The target is tyrosine 3-monooxygenase/tryptophan 5-monooxygenase activation protein epsilon.

Target sequence: MDDREDLVYQAKLAEQAERYDEMVESMKKVAGMDVELTVEERNLLSVAYKNVIGARRASWRIISSIEQKEENKGGEDKLKMIREYRQMVKSRIKKRCRTWKTKISET

Starting nanobody, numbered sequentially along the chain: EVQLVESGGGLVQPGRSLTLSCAASGFAVRNALLGWYRQAPGKQRELVAAIFGDEPGYADSVKGRFTISRDNAKNSIYLQMNSLRPEDTALYYCAALDIPTTEFYWGQGTQVTVSS

Folding the sequences together gives this model.
Amino acid sequence: MDDREDLVYQAKLAEQAERYDEMVESMKKVAGMDVELTVEERNLLSVAYKNVIGARRASWRIISSIEQKEENKGGEDKLKMIREYRQMVKSRIKKRCRTWKTKISET
Amino acid sequence: EVQLVESGGGLVQPGRSLTLSCAASGFAVRNALLGWYRQAPGKQRELVAAIFGDEPGYADSVKGRFTISRDNAKNSIYLQMNSLRPEDTALYYCAALDIPTTEFYWGQGTQVTVSS
Repeated sequence: MDDREDLVYQAKLAEQAERYDEMVESMKKVAGMDVELTVEERNLLSVAYKNVIGARRASWRIISSIEQKEENKGGEDKLKMIREYRQMVKSRIKKRCRTWKTKISET
Repeated sequence: EVQLVESGGGLVQPGRSLTLSCAASGFAVRNALLGWYRQAPGKQRELVAAIFGDEPGYADSVKGRFTISRDNAKNSIYLQMNSLRPEDTALYYCAALDIPTTEFYWGQGTQVTVSS
């Protein structure tokens, strides 16, 4: 279902279900079309990325705070898990943050 | 007392699916960095999946095949394993870093064997 109206509808359903990664995917397809985003479409894209990026940044700050505390205590197993988790998710967070800022600045 | 109890391991054929469960007690899974580790015979224990908040991460060897999830109401952690391969054969451990206490916990492990 690649119709523009259907994609916007899918994004609204995903928002109601709090499935913000799905919401982002639908609105990325809309943003890739050759037509300028409407005000509604820009707002949906902003909401989707704000929720995805914001939640991940808050979680990242909590994890980084614990990493700093444990570096001073020598908590080797804890630090290893934190660092491996950080590496597993690192590139996705940076990529989505840059994409969000680019799309928002275009409006 | 904190406990992590894994279940759902077993013998399966290559290409099939299996779901591991980990029941936690003594802390809330919503407040923890949660992970699944595995250790194959003669190998070191490796982290294959982890989740904090709603952000999962995966080792390259399992990306696209394994999914970690959490059920806060049941205080449980899951690992959905699809398209299983013989190299996935290992003892699988649930692990948690409880954020409020900064304490780290291990489960006892559940065996997964992928063989024809």

All structures and effects described here are computed from a prediction of the interface, not measured.

## Mutant 1: positions 52 and 55

For the binder carrying Phe52 to Val and Glu55 to Asp, the predicted association is disfavored relative to the starting design, which remains the current lead. In CDR2, Phe52 lies against target Ser59, Ile62, Ile63 and Tyr85, while Glu55 forms a salt bridge with target Arg56. The mutant cannot be placed reliably. Shorter side chains may fail to reach these partners, although the swaps cannot be judged separately.

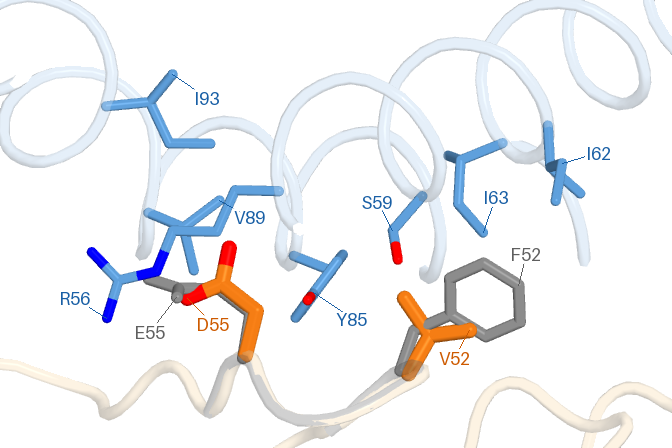
Glu55 to Asp and Phe52 to Val are overlaid on the earlier pose, with old side chains gray, new ones orange and target residues, including Arg56 and Tyr85, blue. These views use one predicted model apiece and draw its polar contacts as dashes; the description keeps to bonds found in a majority of the models.

## Mutant 2: position 57

The predicted outcome of Gly57 to Ile is a loss of binding. This CDR2 glycine only grazes target Tyr85, Met88 and Val89. A branched side chain could crowd that helix or restrict the binder's backbone, but no dependable pose emerges to show either effect.

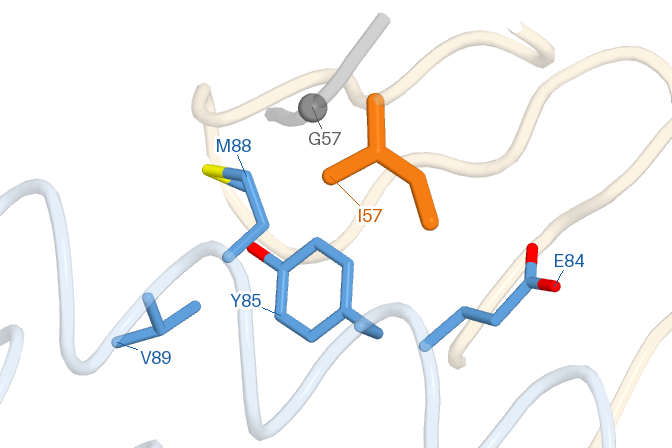
Gly57 to Ile is shown with target Glu84, Tyr85, Met88 and Val89.

## Mutant 3: positions 33 and 58

The thing to know about Leu33 to Ser with Tyr58 to Phe is that the pair weakens the modelled interaction. Leu33 in CDR1 sits among target Ile63, Met81, Ile82 and Tyr85, whereas Tyr58 in CDR2 just brushes target Met88. The mutant's placement is uncertain. A small polar serine plausibly leaves the hydrophobic patch poorly covered, though neither swap is tested alone.

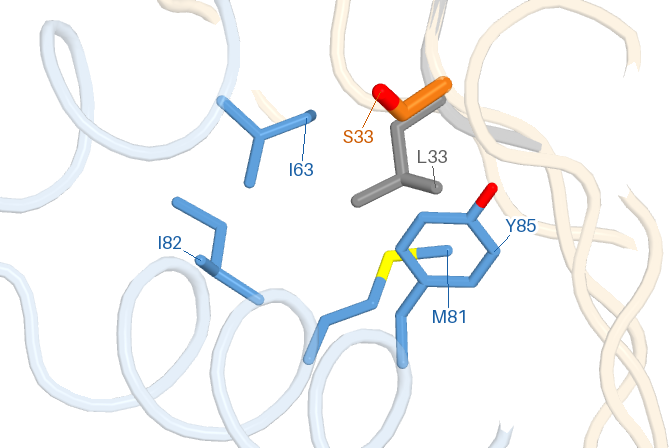
Leu33 to Ser is overlaid on the earlier pose beside target Ile63, Met81, Ile82 and Tyr85.

## Mutant 4: positions 58 and 103

For Tyr58 to Val with Glu103 to Gly, the computed binding verdict is favorable. Like the tyrosine before it, Val58 makes only marginal contact with target Met88, and position 103 in CDR3 has no lasting target contact in either form. The contacts do not explain the gain. Both swaps enter the current lead.

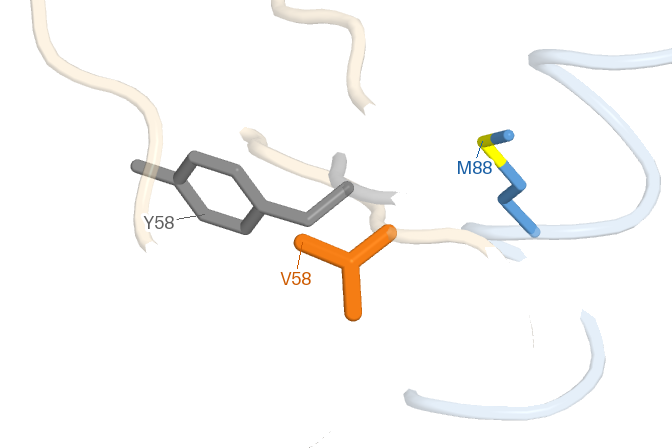
Tyr58 to Val is shown beside target Met88.

## Mutant 5: position 33

What Leu33 to Arg produces is much weaker predicted binding. The leucine contacts target Ile63, Met81, Ile82 and Tyr85, and with arginine the binder finds no reliable position. In this sequence background, a long charged side chain appears hard to accommodate on that largely nonpolar surface.

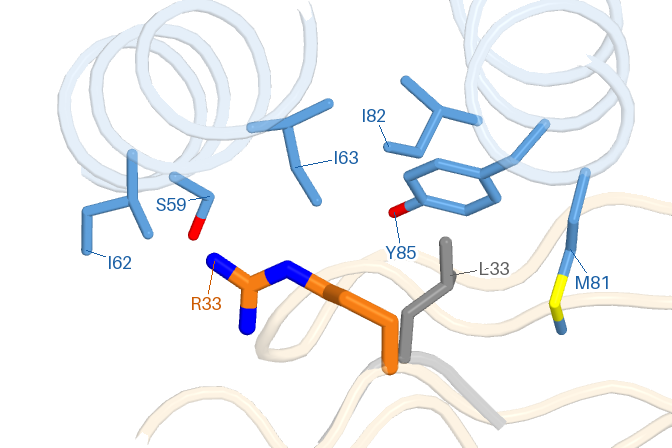
Leu33 to Arg is overlaid on the earlier pose among target Ile63, Met81, Ile82 and Tyr85.

## Mutant 6: positions 50, 51 and 55

With Ala50 to Trp, Ile51 to Tyr and Glu55 to Leu, the modelled association is disfavored relative to the current lead. In CDR2, Ala50 rests on target Tyr85, Ile51 scarcely reaches it, and Glu55 pairs with target Arg56. The mutant has no trustworthy pose. Leucine cannot keep the salt bridge, and the new rings may crowd the target tyrosine, but their shares in the loss are unknown.

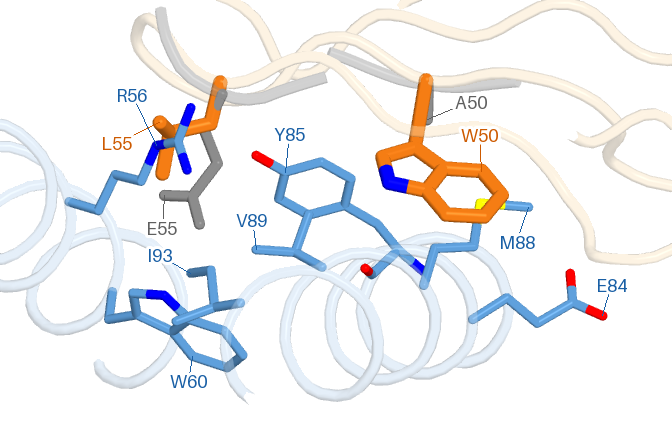
Glu55 to Leu and Ala50 to Trp are overlaid on the earlier pose near target Arg56, Tyr85 and Met88.

## Mutant 7: position 99

The outcome of Ile99 to Thr is a predicted gain in binding. This CDR3 residue keeps its contact with target Ile66 and adds target Ile62. Elsewhere, binder Thr102 now meets target Ile66, and binder Asp54 meets target Asp21. Threonine is smaller but still branched, which may let the loop settle closer to the helix. The swap is carried into the current lead.

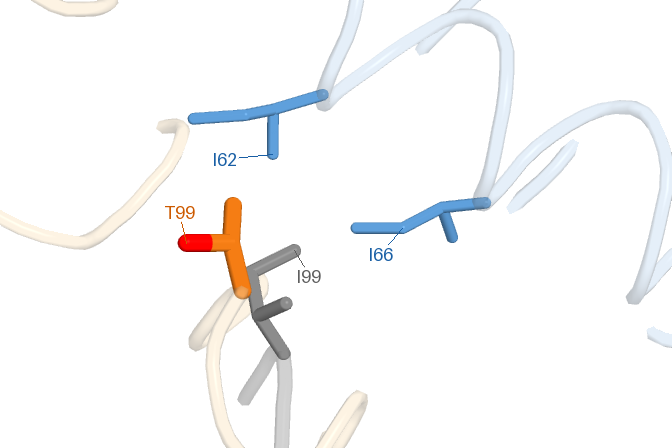
Ile99 to Thr is shown with target Ile62 and Ile66.

## Mutant 8: positions 33, 53 and 102

Taken together, Leu33 to Arg, Gly53 to Phe and Thr102 to Ser greatly weaken the predicted interaction. In the current lead, Leu33 covers target Met81, Ile82 and Tyr85, and Gly53 skims target Ser59. Binder Thr102 touches target Ile66 and has a backbone hydrogen bond with target Lys78. No reliable pose results. Disturbing CDR1 and CDR3 packing together may be costly, but no single swap can be blamed.

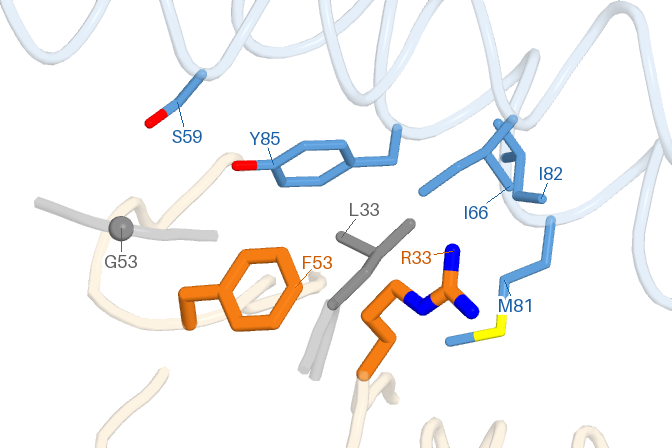
Leu33 to Arg and Gly53 to Phe are shown with target Ser59, Met81, Ile82 and Tyr85.

## Mutant 9: position 33

For Leu33 to Arg alone, now in the Thr99 background, the computed verdict is strongly unfavorable. The leucine that lies against target Met81, Ile82 and Tyr85 is gone, and the complex is again poorly defined. Threonine at binder position 99 is evidently not enough to make the arginine acceptable.

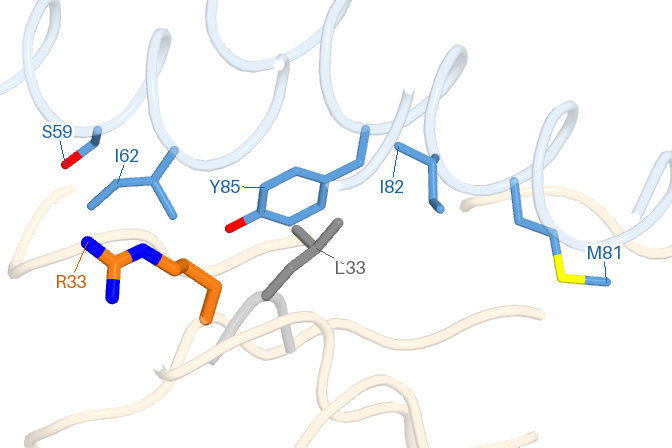
Leu33 to Arg is shown with target Ser59, Ile62, Met81, Ile82 and Tyr85.

## Mutant 10: positions 50, 51 and 54

What Ala50 to Trp, Ile51 to Leu and Asp54 to Phe produce is far weaker modelled binding. Ala50 and, marginally, Ile51 contact target Tyr85, while Asp54 sits against the like-charged target Asp21. Any relief of that repulsion is insufficient, and the mutant cannot be positioned with confidence. Trp50 is shared with mutant 6, which suggests excess bulk there without isolating it.

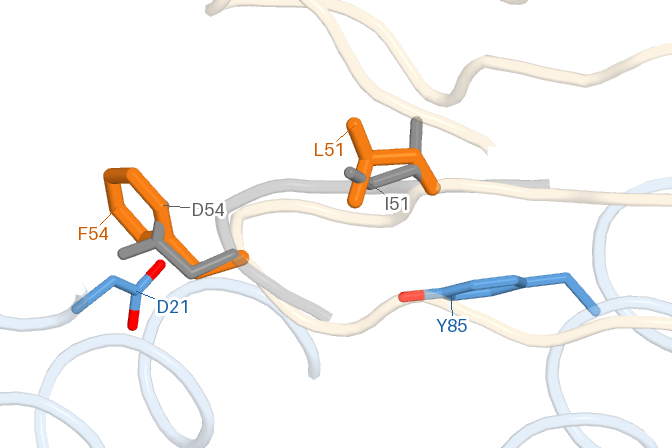
Asp54 to Phe and Ile51 to Leu are overlaid on the earlier pose with target Asp21 and Tyr85.

## Mutant 11: positions 50 and 57

For the binder carrying Ala50 to Ile and Gly57 to Ile, the expected association is disfavored relative to the current lead. Ile50 keeps target Tyr85 and adds Met81, and Ile57 presses on target Met88, Val89 and Arg92, where glycine made little contact. Binder Tyr37 also gains a hydrogen bond to target Glu84. However, binder Leu33 loses target Ile82, and binder Phe52 loses its backbone hydrogen bond with target Tyr85. The added bulk seems to create new contacts at the expense of more useful ones.

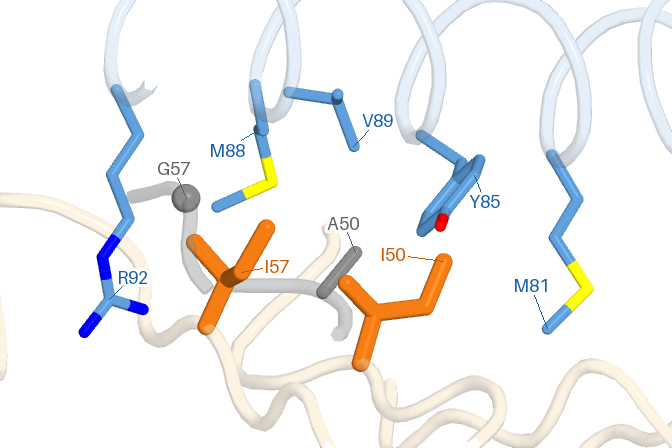
Ala50 to Ile and Gly57 to Ile are shown with target Met81, Tyr85, Met88, Val89 and Arg92.

## Mutant 12: positions 33, 54 and 97

The outcome of Leu33 to Tyr, Asp54 to His and Leu97 to Val is a large predicted loss of binding. Both leucines contact target Ile82, with Leu97 in CDR3 also reaching target Lys78, while Asp54 adjoins target Asp21. The mutant's pose is unresolved. Enlarging one leucine and shortening the other may spoil their joint fit, although the histidine could also contribute.

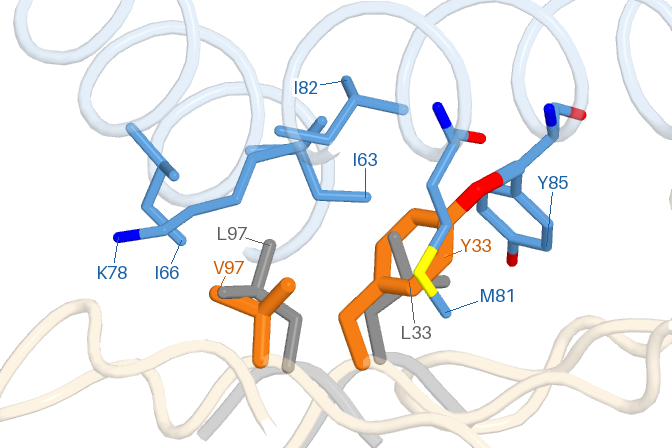
Leu33 to Tyr and Leu97 to Val are shown with target Lys78, Met81, Ile82 and Tyr85.

## Mutant 13: positions 56 and 99

The main point about Pro56 to Gln with Thr99 to Leu is that the pair sharply weakens the computed interaction. Pro56 rests against target Arg92, which glutamine only brushes, while Leu99 retains target Ile62 and Ile66. Binder Asp54 leaves target Asp21 for a salt bridge with target Arg56 and a backbone hydrogen bond with target Arg96. These contacts hardly explain so large a loss; removing proline's restraint on CDR2 is one possible cause.

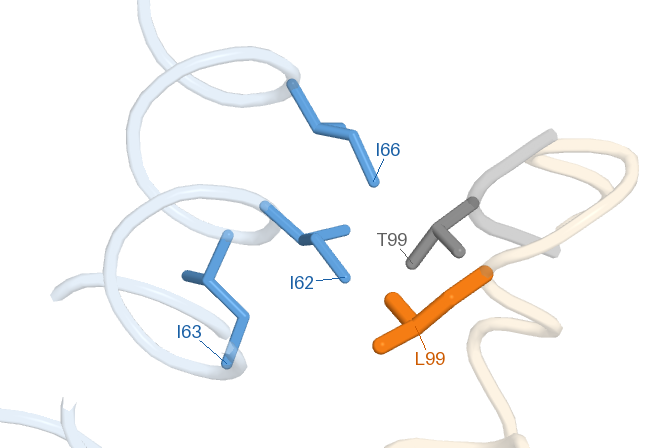
Thr99 to Leu is shown with target Ile62, Ile63 and Ile66.

## Mutant 14: positions 52, 56 and 104

For Phe52 to Asn, Pro56 to Ile and Phe104 to Glu, the predicted binding verdict is very unfavorable. Phe52 spans target Ser59, Ile62, Ile63 and Tyr85, Pro56 meets target Arg92, and Phe104 in CDR3 lies along target Asp77, Lys78 and Met81. No convincing pose remains. Trading both rings for polar groups probably removes important nonpolar packing, though the proline swap may matter too.

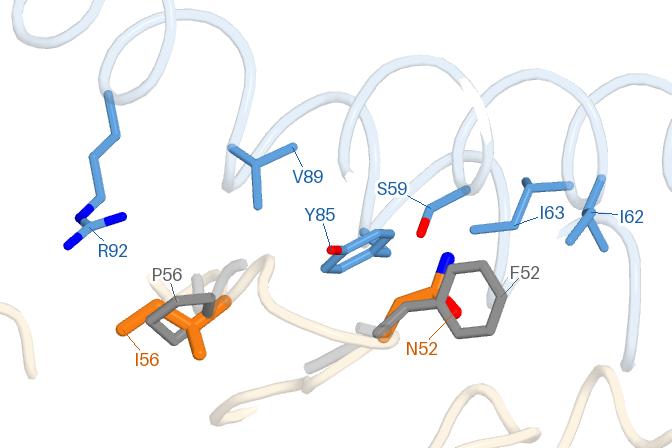
Phe52 to Asn and Pro56 to Ile are overlaid on the earlier pose near target Ile63, Tyr85 and Arg92.

## Mutant 15: positions 50 and 55

With Ala50 to Tyr and Glu55 to Asp, the modelled association is less favored than in the current lead. Tyr50 extends beyond target Tyr85 to Met81, Glu84 and Met88. Asp55 keeps the salt bridge to target Arg56 and adds one to Arg92, but lacks the glutamate's backbone hydrogen bond with target Tyr85. Binder Arg45 also pairs with target Asp77. The lost hydrogen bond may matter, but the otherwise richer contacts do not account for the decline.

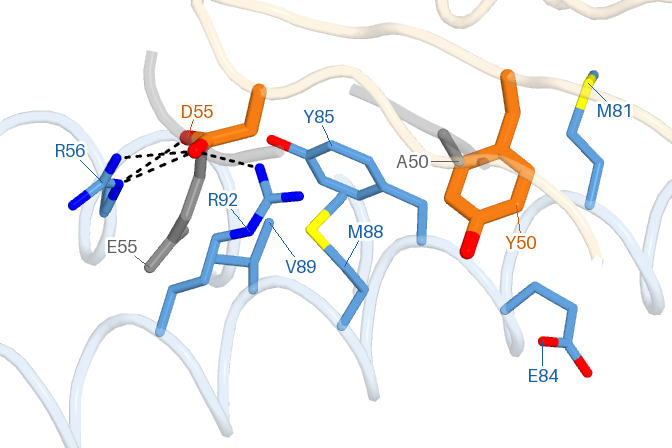
Glu55 to Asp and Ala50 to Tyr are shown with target Arg56, Tyr85, Met88 and Arg92.

## Mutant 16: positions 34, 35 and 54

The computed outcome of Leu34 to Phe, Gly35 to Leu and Asp54 to Ser is a loss of binding. In CDR1, position 34 gives up its faint contact with target Met81, and position 35 still only grazes it. Ser54 removes the like charge beside target Asp21 but hardly contacts it. Although binder Tyr37 and Trp106 gain contacts, binder Leu33 loses target Met81 and Ile82, and binder Leu97 loses target Lys78. The larger CDR1 residues may be displacing their neighbors.

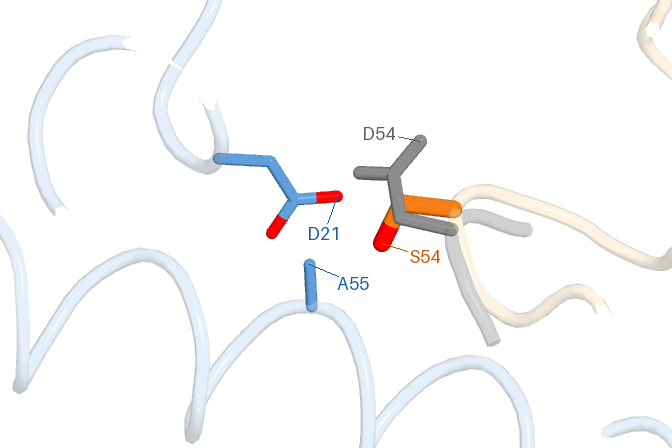
Asp54 to Ser is shown with target Asp21 and Ala55.

## Mutant 17: positions 33, 53 and 101

What Leu33 to Arg, Gly53 to Phe and Thr101 to Ser produce is tighter predicted binding, and all three enter the current lead. The pose shifts. Arg33 leaves target Met81 and Ile82, hydrogen bonds to target Ser59 and lies along Ile62, Ile63 and Tyr85. Phe53 covers target Ala55, Arg56 and Ser59, far more than glycine did, while Ser101 newly brushes target Lys69. Binder Arg30 gains a salt bridge to target Glu22, although it also meets the like-charged Arg19. Binder Phe52 and Glu55 lose their backbone hydrogen bonds with target Tyr85.

The shift appears to give arginine a polar partner for its tip and a nonpolar surface for its stem. Mutant 8 shares Arg33 and Phe53, yet fares far worse with serine at 102 instead of 101. The gain therefore belongs to the combination, and Ser101's light contact does not explain the difference.

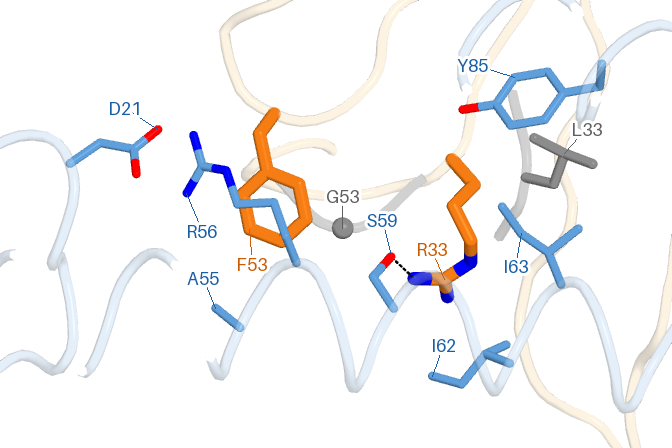
Leu33 to Arg and Gly53 to Phe are shown with target Ala55, Arg56, Ser59, Ile62, Ile63 and Tyr85.

## Mutant 18: position 31

The thing to know about Asn31 to Val is that it severely weakens the modelled interaction. This CDR1 asparagine makes only glancing contact with target Ser59, yet the mutant has no dependable pose. Direct contacts do not explain the loss. A branched, nonpolar valine may disturb the loop that presents binder Arg30 and Arg33.

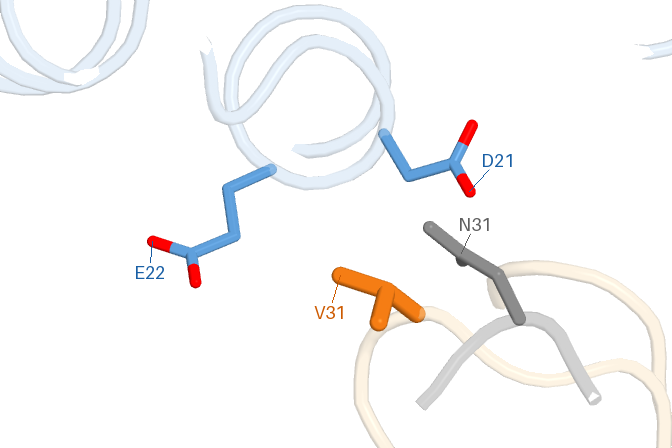
Asn31 to Val is shown with target Asp21 and Glu22.

## Mutant 19: positions 33, 54 and 99

For Arg33 to Lys, Asp54 to Glu and Thr99 to Val, the predicted verdict is strongly unfavorable. In the current lead, Arg33 hydrogen bonds to target Ser59, Asp54 is near target Asp21, and Thr99 lightly touches target Ile62 and Ile66. The mutant cannot be placed reliably. Lysine may not reproduce arginine's bonding geometry, glutamate keeps the like charge, and valine removes a hydroxyl, but these effects are not separated.

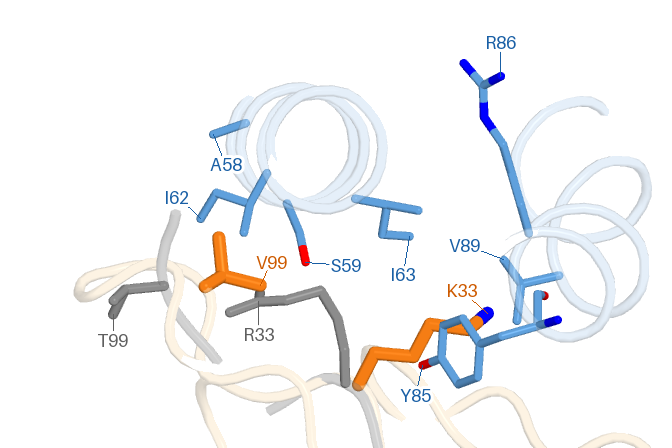
Arg33 to Lys and Thr99 to Val are overlaid on the earlier pose near target Ser59, Ile62, Ile63 and Tyr85.

## The resulting design and the target's preferences

The best design is mutant 17, which has a confidently modelled interface and is predicted to bind far better than the start. It carries Leu33 to Arg, Gly53 to Phe, Tyr58 to Val, Ile99 to Thr, Thr101 to Ser and Glu103 to Gly.

Final sequence: EVQLVESGGGLVQPGRSLTLSCAASGFAVRNARLGWYRQAPGKQRELVAAIFFDEPGVADSVKGRFTISRDNAKNSIYLQMNSLRPEDTALYYCAALDTPSTGFYWGQGTQVTVSS

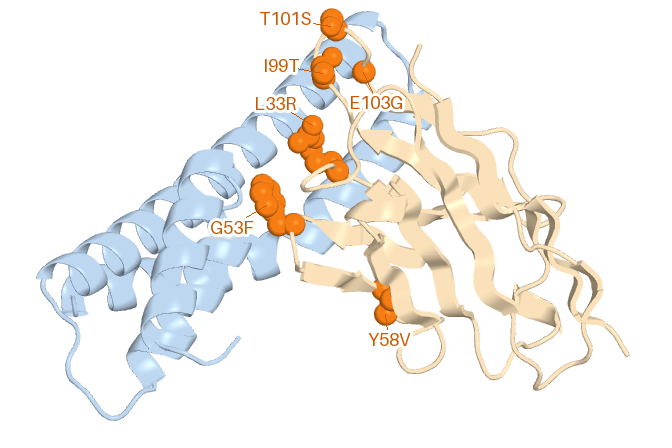
The whole final complex is shown with the target pale blue, the binder pale orange and the side chains that differ from the start as orange spheres.

The predictions favor a binder that covers the target's helical surface around Ile63, Met81, Ile82, Tyr85 and Met88 with nonpolar side chains. Aromatic Phe52 and Phe104, aliphatic Leu97 and a small Ala50 provide that cover, supported by framework Tyr37, Leu47 and Trp106. Polar contacts surround it, with binder Arg30 paired to target Glu22 and binder Glu55 now paired to target Arg96. At binder position 33, leucine suits the original pose, and arginine is favored only alongside Phe53 and Ser101. Threonine at binder position 99 is the only gain traced to a single swap.

The predictions argue against valine at binder position 31 and isoleucine at 57. On the weaker evidence of combined swaps, they also disfavor enlarging Ala50 or replacing Phe52, Glu55, Pro56, Leu97 or Phe104. Added bulk is best avoided where it displaces existing packing, even when it brings new contacts.